The target is an Hpt domain-containing protein from Vibrio.

Target sequence: MTRFLKLITIYLFLINNKRCSTYMNSDSSLHTQWLTHFPADMQHHMAKVYLETMTEDLEALKEHLHEPKHLLQTVHKIKGGLAQIGLERIHQSALLTEQLGRSDSPLYQTALEKLITDLELSVNDVHHWVAQHT

Starting nanobody (numbered sequentially along the chain): DVQLQASGGGSVQAGGSLRLSCVASQNLSDFYALGWYRQVPGSQRERVALIVAGSIKYAGSVEGRFTISRDNAKNSIYLQMNNLKPEDSAVYYCRARNRYGYWGQGTQVTVSS

This is the structural model for those sequences.
């Protein structure tokens, strides 16, 4: 069994979950639930750090999407940040995207575009969470 | 659909000031990021100033001379530009980001020596 076939299987699973959970991708609680893992007096700070950091990283991803091989370091940084805050669903997407990029997979571009979409939704939901919890 | 209308550009001598305005067609609170960018022909757009989560960042070349601000009641974003230099000459674009990114049409700033 090749690593390429294994990666294709994982990627198809992620695509299917996206289609099956279209309403979940719009559900703000799924993108903000990770904040409940922190003490209440830190949640607002963690949300602001996430917004500031991810806005920079999303800008870099989208600006250079036409040359995706140059984004591997940025994807690696995003993966590490998602792991630290425990945003597990998107962390798995970032992990897969990084693996596809390192293996020069033809699926890298598609995985990167999905990661960007997931991150944009999460940033938008955290932004609204901050407005509601101020 | 979101519309951004930029204005306030013009010609000024070096050392002068200009204030750019950008009016959004919806509440600024709908956007997680608000900013000003500039572009000289033949170059990529450069971020000049950004507001995210109440934090403000400036490009090093304009820090201390430019001030970004917002007025939620007027759905407006501003860029106060002081002590202008010829290298500040560019087309200035406002930007607002939510799930999507939106650009204003641009306003020309020309600084003569």
């Amino acid at each position: 069994m090749t690593r390429f076939l294994k990666l294709i299987t994982i990627y198809l699973f992620l695509i299917n979950n996206k289609r099956c959970s279209t309403y979940m991708n719009s559900d703000s609680s799924l993108h903000t639930q990770w904040l409940t893992h922190f003490p209440a007096d830190m949640q607002h700070h963690m949300a602001k750090v996430y917004l500031e950091t991810m806005t920079e990283d999303l800008e870099a991803l989208k600006e250079h999407l036409h040359e995706p091989k140059h984004l591997l370091q940025t994807v690696h940084k995003i993966k590490g940040g998602l792991a630290q805050i425990g945003l597990e669903r998107i962390h798995q997407s970032a992990l897969l995207t990084e693996q596809l990029g390192r293996s020069d997979s033809p699926l890298y571009q598609t995985a990167l575009e999905k990661l960007i979409t997931d991150l944009e939704l999460s940033v938008n939901d955290v932004h609204h969470w901050v407005a509601q919890h101020t | 659909d979101v519309q951004l209308q930029a204005s306030g550009g013009g010609s000024v001598q070096a050392g002068g000031s200009l204030r750019l305005s950008c009016v959004a067609s919806q509440n600024l609170s709908d956007f997680y990021a608000l900013g000003w960018y500039r572009q000289v022909p033949g170059s990529q757009r450069e971020r000049v100033a950004l507001i995210v989560a109440g934090s403000i960042k400036y490009a090093g070349s304009v820090e201390g001379r430019f001030t970004i601000s917002r007025d939620n009641a007027k759905n407006s974003i501003y860029l106060q530009m002081n002590n202008l230099k010829p290298e500040d000459s560019a087309v200035y674009y406002c930007r607002a980001r939510n799930r999507y990114g939106y650009w204003g049409q641009g306003t020309q700033v020309t600084v003569s020596s």

All structures and effects on binding come from modeling, and none has been tested by experiment.

## Candidate 1

How does the starting nanobody respond to F31S in CDR1 together with N98D in CDR3?

Result: The candidate comes out far behind in the prediction. Originally, F31 hydrogen-bonds through its backbone to target H127, and N98 grazes target E120 and N124. The variant cannot be placed reliably. Losing an aromatic ring could unsettle CDR1, and aspartate could repel E120, but the effects cannot be separated.

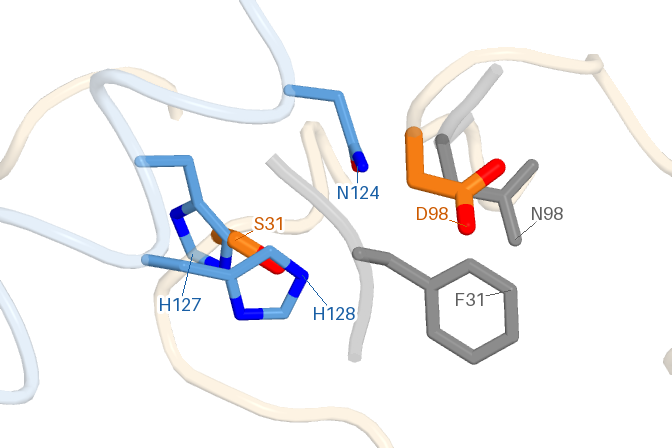
F31S and N98D overlaid on the earlier pose near target N124, H127 and H128, with old side chains gray, new ones orange and target residues blue. These views use one predicted model apiece and draw its polar contacts as dashes; the text follows the consensus of the predictions, so the two can differ.

## Candidate 2

What happens with S55T in CDR2 and R95I in CDR3?

Result: The prediction puts this pair behind the starting design. S55 rests against target E52 and hydrogen-bonds to it, while R95 lies near the like-charged target K62. Isoleucine removes that charge, yet no dependable pose emerges. Either mutation could be responsible.

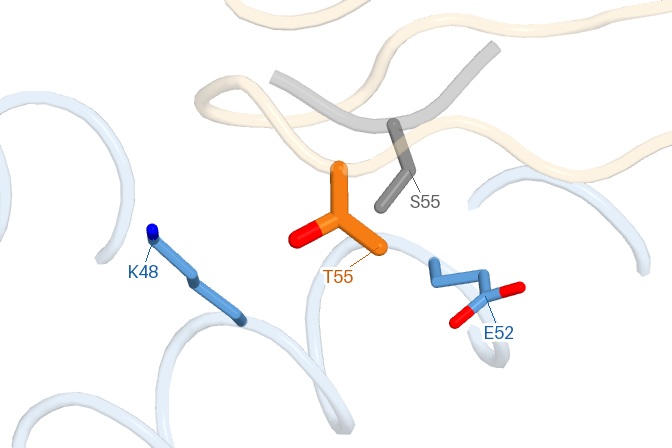
S55T beside target K48 and E52.

## Candidate 3

How do V52L in CDR2 and R97E in CDR3 fare?

Result: They come out well behind in the prediction. V52 nestles against target L51, E52 and T55, and R97 forms a salt bridge with target E120, despite nearby target K62. The new binding mode is uncertain. Leucine may crowd its site, or glutamate may turn attraction to E120 into repulsion.

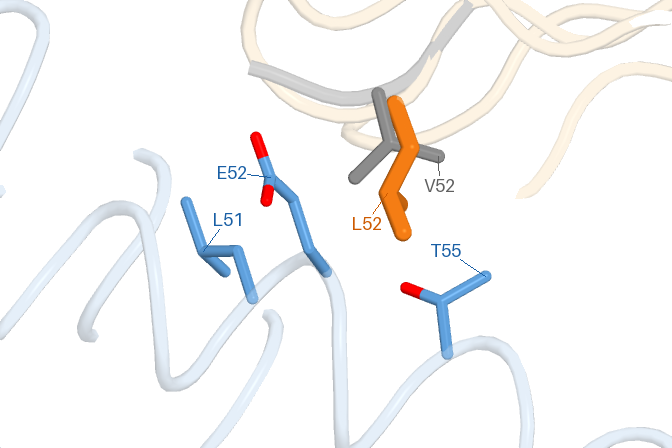
V52L overlaid on the earlier pose, with target L51, E52 and T55.

## Candidate 4

What follows from K57R in CDR2 plus R99I in CDR3?

Result: This candidate comes out ahead in the prediction and becomes the incumbent. K57 formed a salt bridge with target E56 alone, whereas R57 bridges both E52 and E56 and lies against the latter. I99 keeps the old arginine's contact with target L121 and adds N124. Arginine's broad charged tip plausibly suits paired glutamates, and isoleucine suits a leucine neighbor, though neither mutation can be credited alone.

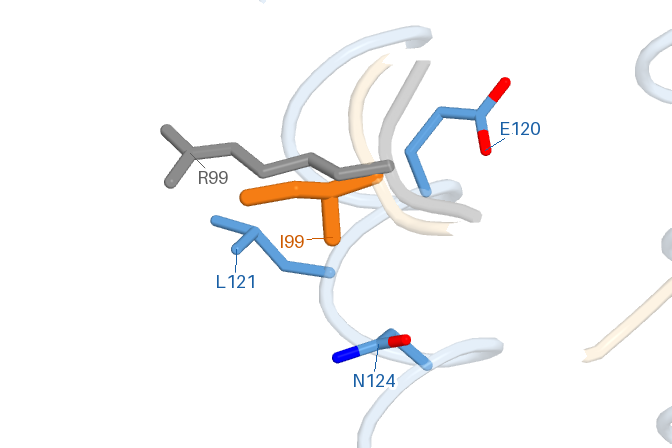
R99I among target E120, L121 and N124.

## Candidate 5

With K57R and R99I in place, what does A53M do in CDR2?

Result: It falls far behind the incumbent in the prediction. A53 sets its methyl group against target K48 and L51, while the methionine variant finds no convincing pose. The site may be too shallow for a long side chain.

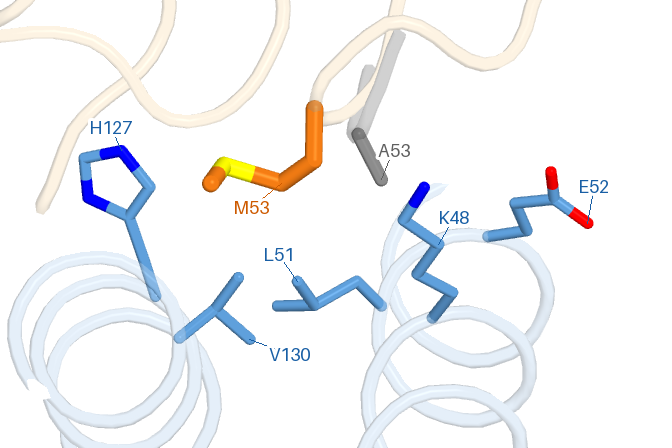
A53M with target K48, L51, E52, H127 and V130.

## Candidate 6

How does the incumbent take S29T in CDR1 combined with R57L?

Result: The prediction leaves the combination a long way behind. S29 makes a backbone hydrogen bond to target H127, which threonine could in principle keep. Leucine, however, cannot reproduce R57's salt bridges to target E52 and E56. That makes R57L the likelier cause, though the pose is unresolved and S29T may contribute.

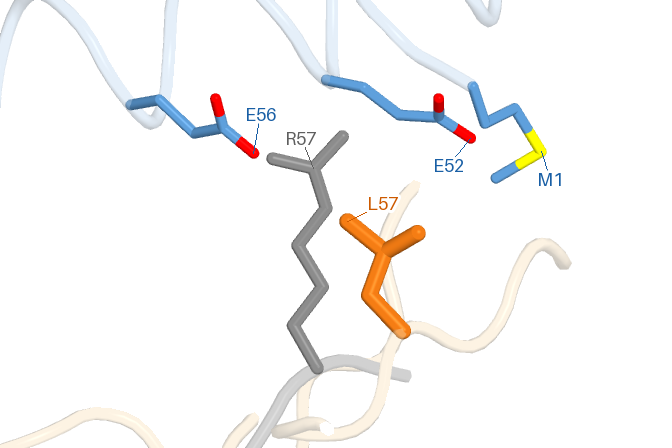
R57L near target M1, E52 and E56.

## Candidate 7

What about the polar, uncharged replacement R57N?

Result: The candidate lands far behind in the prediction. R57's two salt bridges give way to an uncertain pose. Asparagine is short and neutral, so together with the leucine variant this suggests that target E52 and E56 call for reach and positive charge.

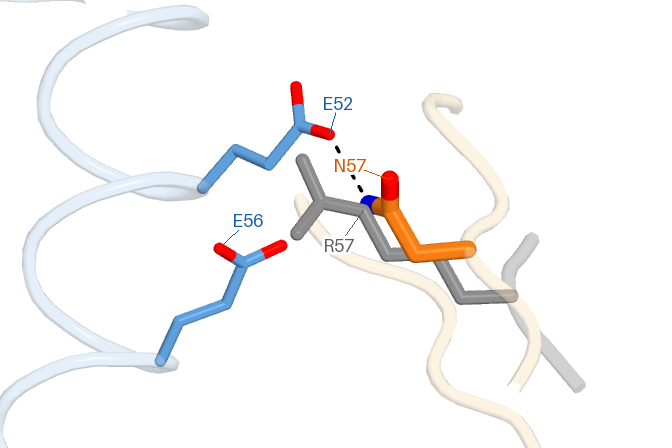
R57N with target E52 and E56.

## Candidate 8

What is the effect of removing a side chain with A53G?

Result: In the prediction, this comes out behind by a wide margin. The methyl that met target K48 and L51 is gone, and the model settles on no trustworthy arrangement. Glycine may both leave a gap and loosen CDR2.

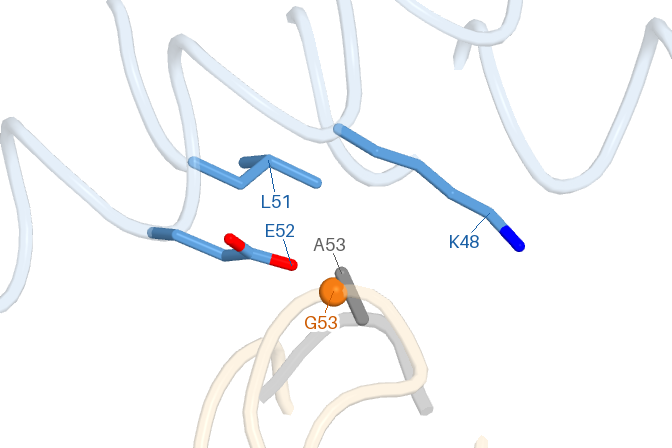
A53G beside target K48, L51 and E52.

## Candidate 9

How does a positive charge in CDR3, N98K, compare with the incumbent?

Result: It comes out far behind in the prediction. N98 only brushes target E120 and N124, and although lysine might seem a partner for E120, the variant has no reliable pose. Such light contacts do not explain the drop, which may reflect a role for asparagine in shaping the loop.

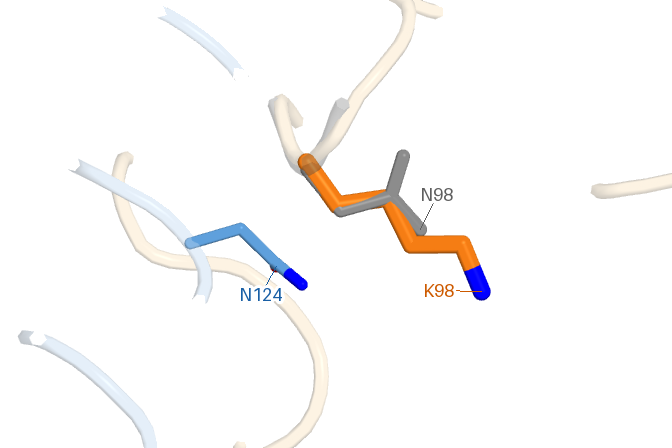
N98K near target N124.

## Candidate 10

What does S29N do in CDR1?

Result: The prediction places it ahead, and S29N joins the incumbent. N29 makes the same backbone hydrogen bond to target H127 that serine did, so the contacts do not account for the gain. Asparagine might favor the local backbone shape.

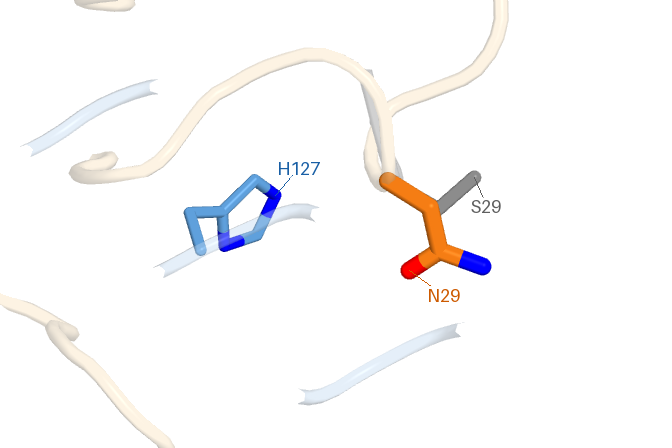
S29N beside target H127.

## Candidate 11

What if an amide side chain grows by one carbon, as in N98Q?

Result: The candidate comes out behind the incumbent in the prediction. Q98 skims target E120 and N124 just as N98 did, offering no obvious explanation. Glutamine costs less than lysine did, perhaps because it more closely resembles asparagine.

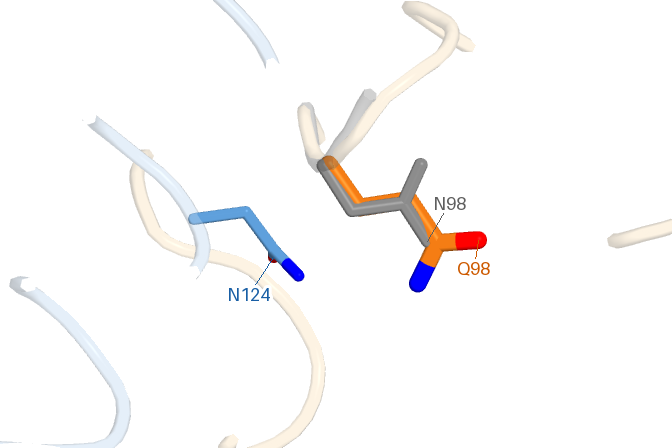
N98Q near target N124.

## Candidate 12

Where do two CDR3 mutations, R95K and R97Y, leave the design?

Result: They leave it far behind in the prediction. In the incumbent, R95 makes only glancing contact with target E59, while R97 pairs with target E120. The variant's placement is doubtful. Tyrosine cannot form that salt bridge, making it a plausible cause, but R95K is not cleared.

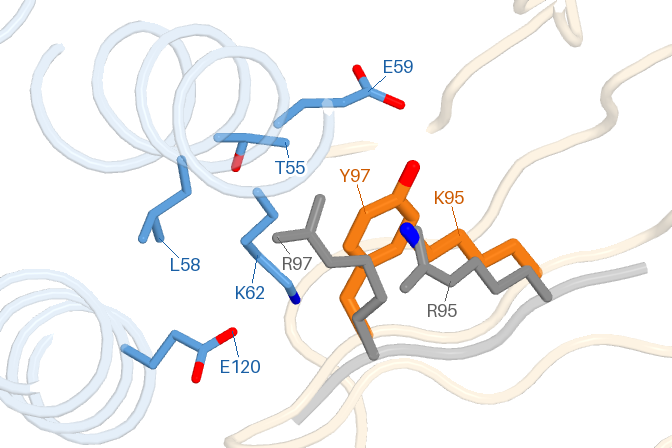
R97Y and R95K with target T55, L58, E59, K62 and E120.

## Candidate 13

How does CDR2 respond to A53P?

Result: This mutation comes out well behind in the prediction. Alanine's fit against target K48 and L51 is replaced by no dependable pose. Proline is small and nonpolar, but its ring restricts the backbone and removes an amide hydrogen, which may distort the loop.

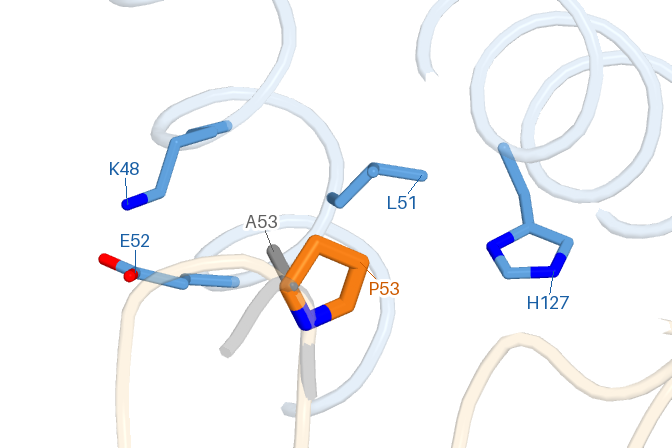
A53P overlaid on the earlier pose, with target K48, L51, E52 and H127.

## Candidate 14

What happens when V52N makes the neighboring position polar?

Result: The prediction puts the candidate far behind. V52 sits against target L51 and E52 in the incumbent, whereas the asparagine variant cannot be positioned with confidence. A polar amide probably makes a poor substitute for compact, nonpolar contact with L51.

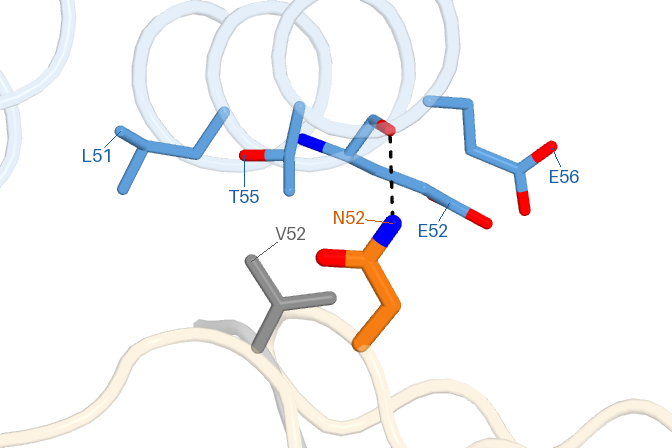
V52N with target L51, E52, T55 and E56.

## Candidate 15

How does an acidic side chain, A53D, fare?

Result: It finishes far behind in the prediction. Aspartate might be expected to attract target K48, but it also brings charge to where alanine touched target L51, close to target E52. No credible pose results. All four replacements suggest a tight nonpolar site on a loop sensitive to backbone changes.

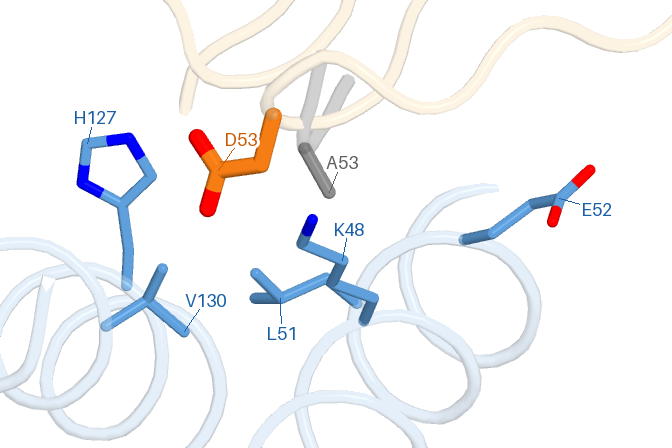
A53D with target K48, L51, E52, H127 and V130.

## Candidate 16

What comes of trimming a CDR2 side chain with I56A?

Result: The candidate moves ahead in the prediction, so I56A is carried forward. Neither I56 nor A56 touches the target consistently, and binder S55 loses its hydrogen bond to target E52. The contacts leave the gain unexplained, though the loop may settle differently.

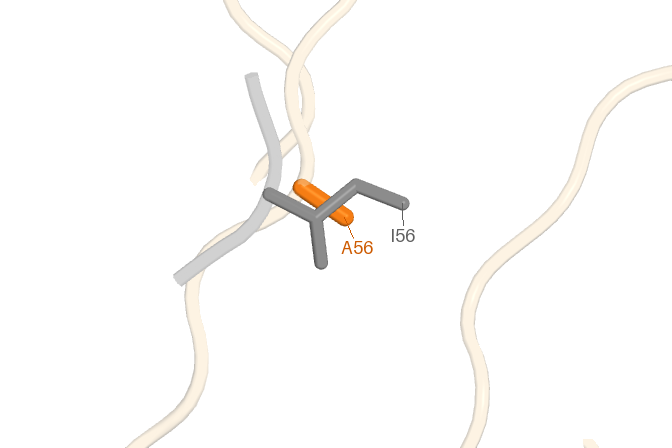
I56A, with no target residue close enough to be shown.

## Candidate 17

How do F31L and R97S perform together?

Result: The pair comes out far behind in the prediction. The incumbent has F31's backbone bonded to target H127 and R97 paired with target E120, while the variant's pose is uncertain. Serine gives up the salt bridge, and leucine may support CDR1 less well. Their shares of the loss are unknown.

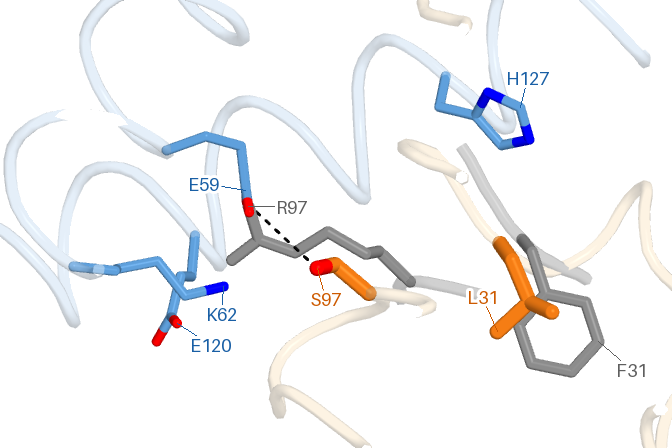
R97S and F31L with target E59, K62, E120 and H127.

## What the predictions favor

The best design is candidate 16, carrying S29N, I56A, K57R and R99I. It comes out far ahead of the start in the prediction, with moderate confidence in its modeled interface.

Final sequence: DVQLQASGGGSVQAGGSLRLSCVASQNLNDFYALGWYRQVPGSQRERVALIVAGSARYAGSVEGRFTISRDNAKNSIYLQMNNLKPEDSAVYYCRARNIYGYWGQGTQVTVSS

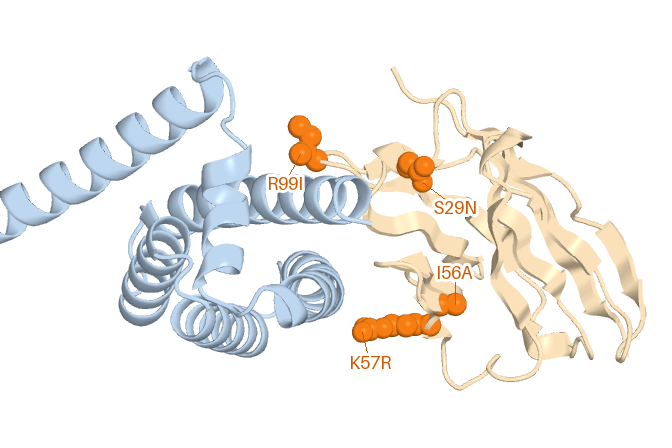
The final complex, with the target pale blue, the binder pale orange and the mutated side chains as orange spheres.

The predictions favor positive charge facing the target's glutamates. Binder R57 bridges E52 and E56, framework R47 bridges E56 and E59, and R97 pairs with E120. Every candidate replacing R97 falls far behind, although each also carries a second mutation.

Around target L51, small nonpolar side chains are preferred: valine at binder position 52 and alanine at 53. Binder I99 covers target L121 and N124, while the backbones of N29 and F31 hold target H127. Two binder tyrosines, never varied, complete the interface. Y32 lies against target T55, V123, N124 and H127 and hydrogen-bonds to E120, and Y37 hydrogen-bonds to target E59.

On the binder, the predictions favor alanine over isoleucine at 56 and argue against short or neutral residues at 57, a polar residue at 52, and bulk, charge, glycine or proline at 53. They also favor leaving N98 alone, despite its slight contact with the target.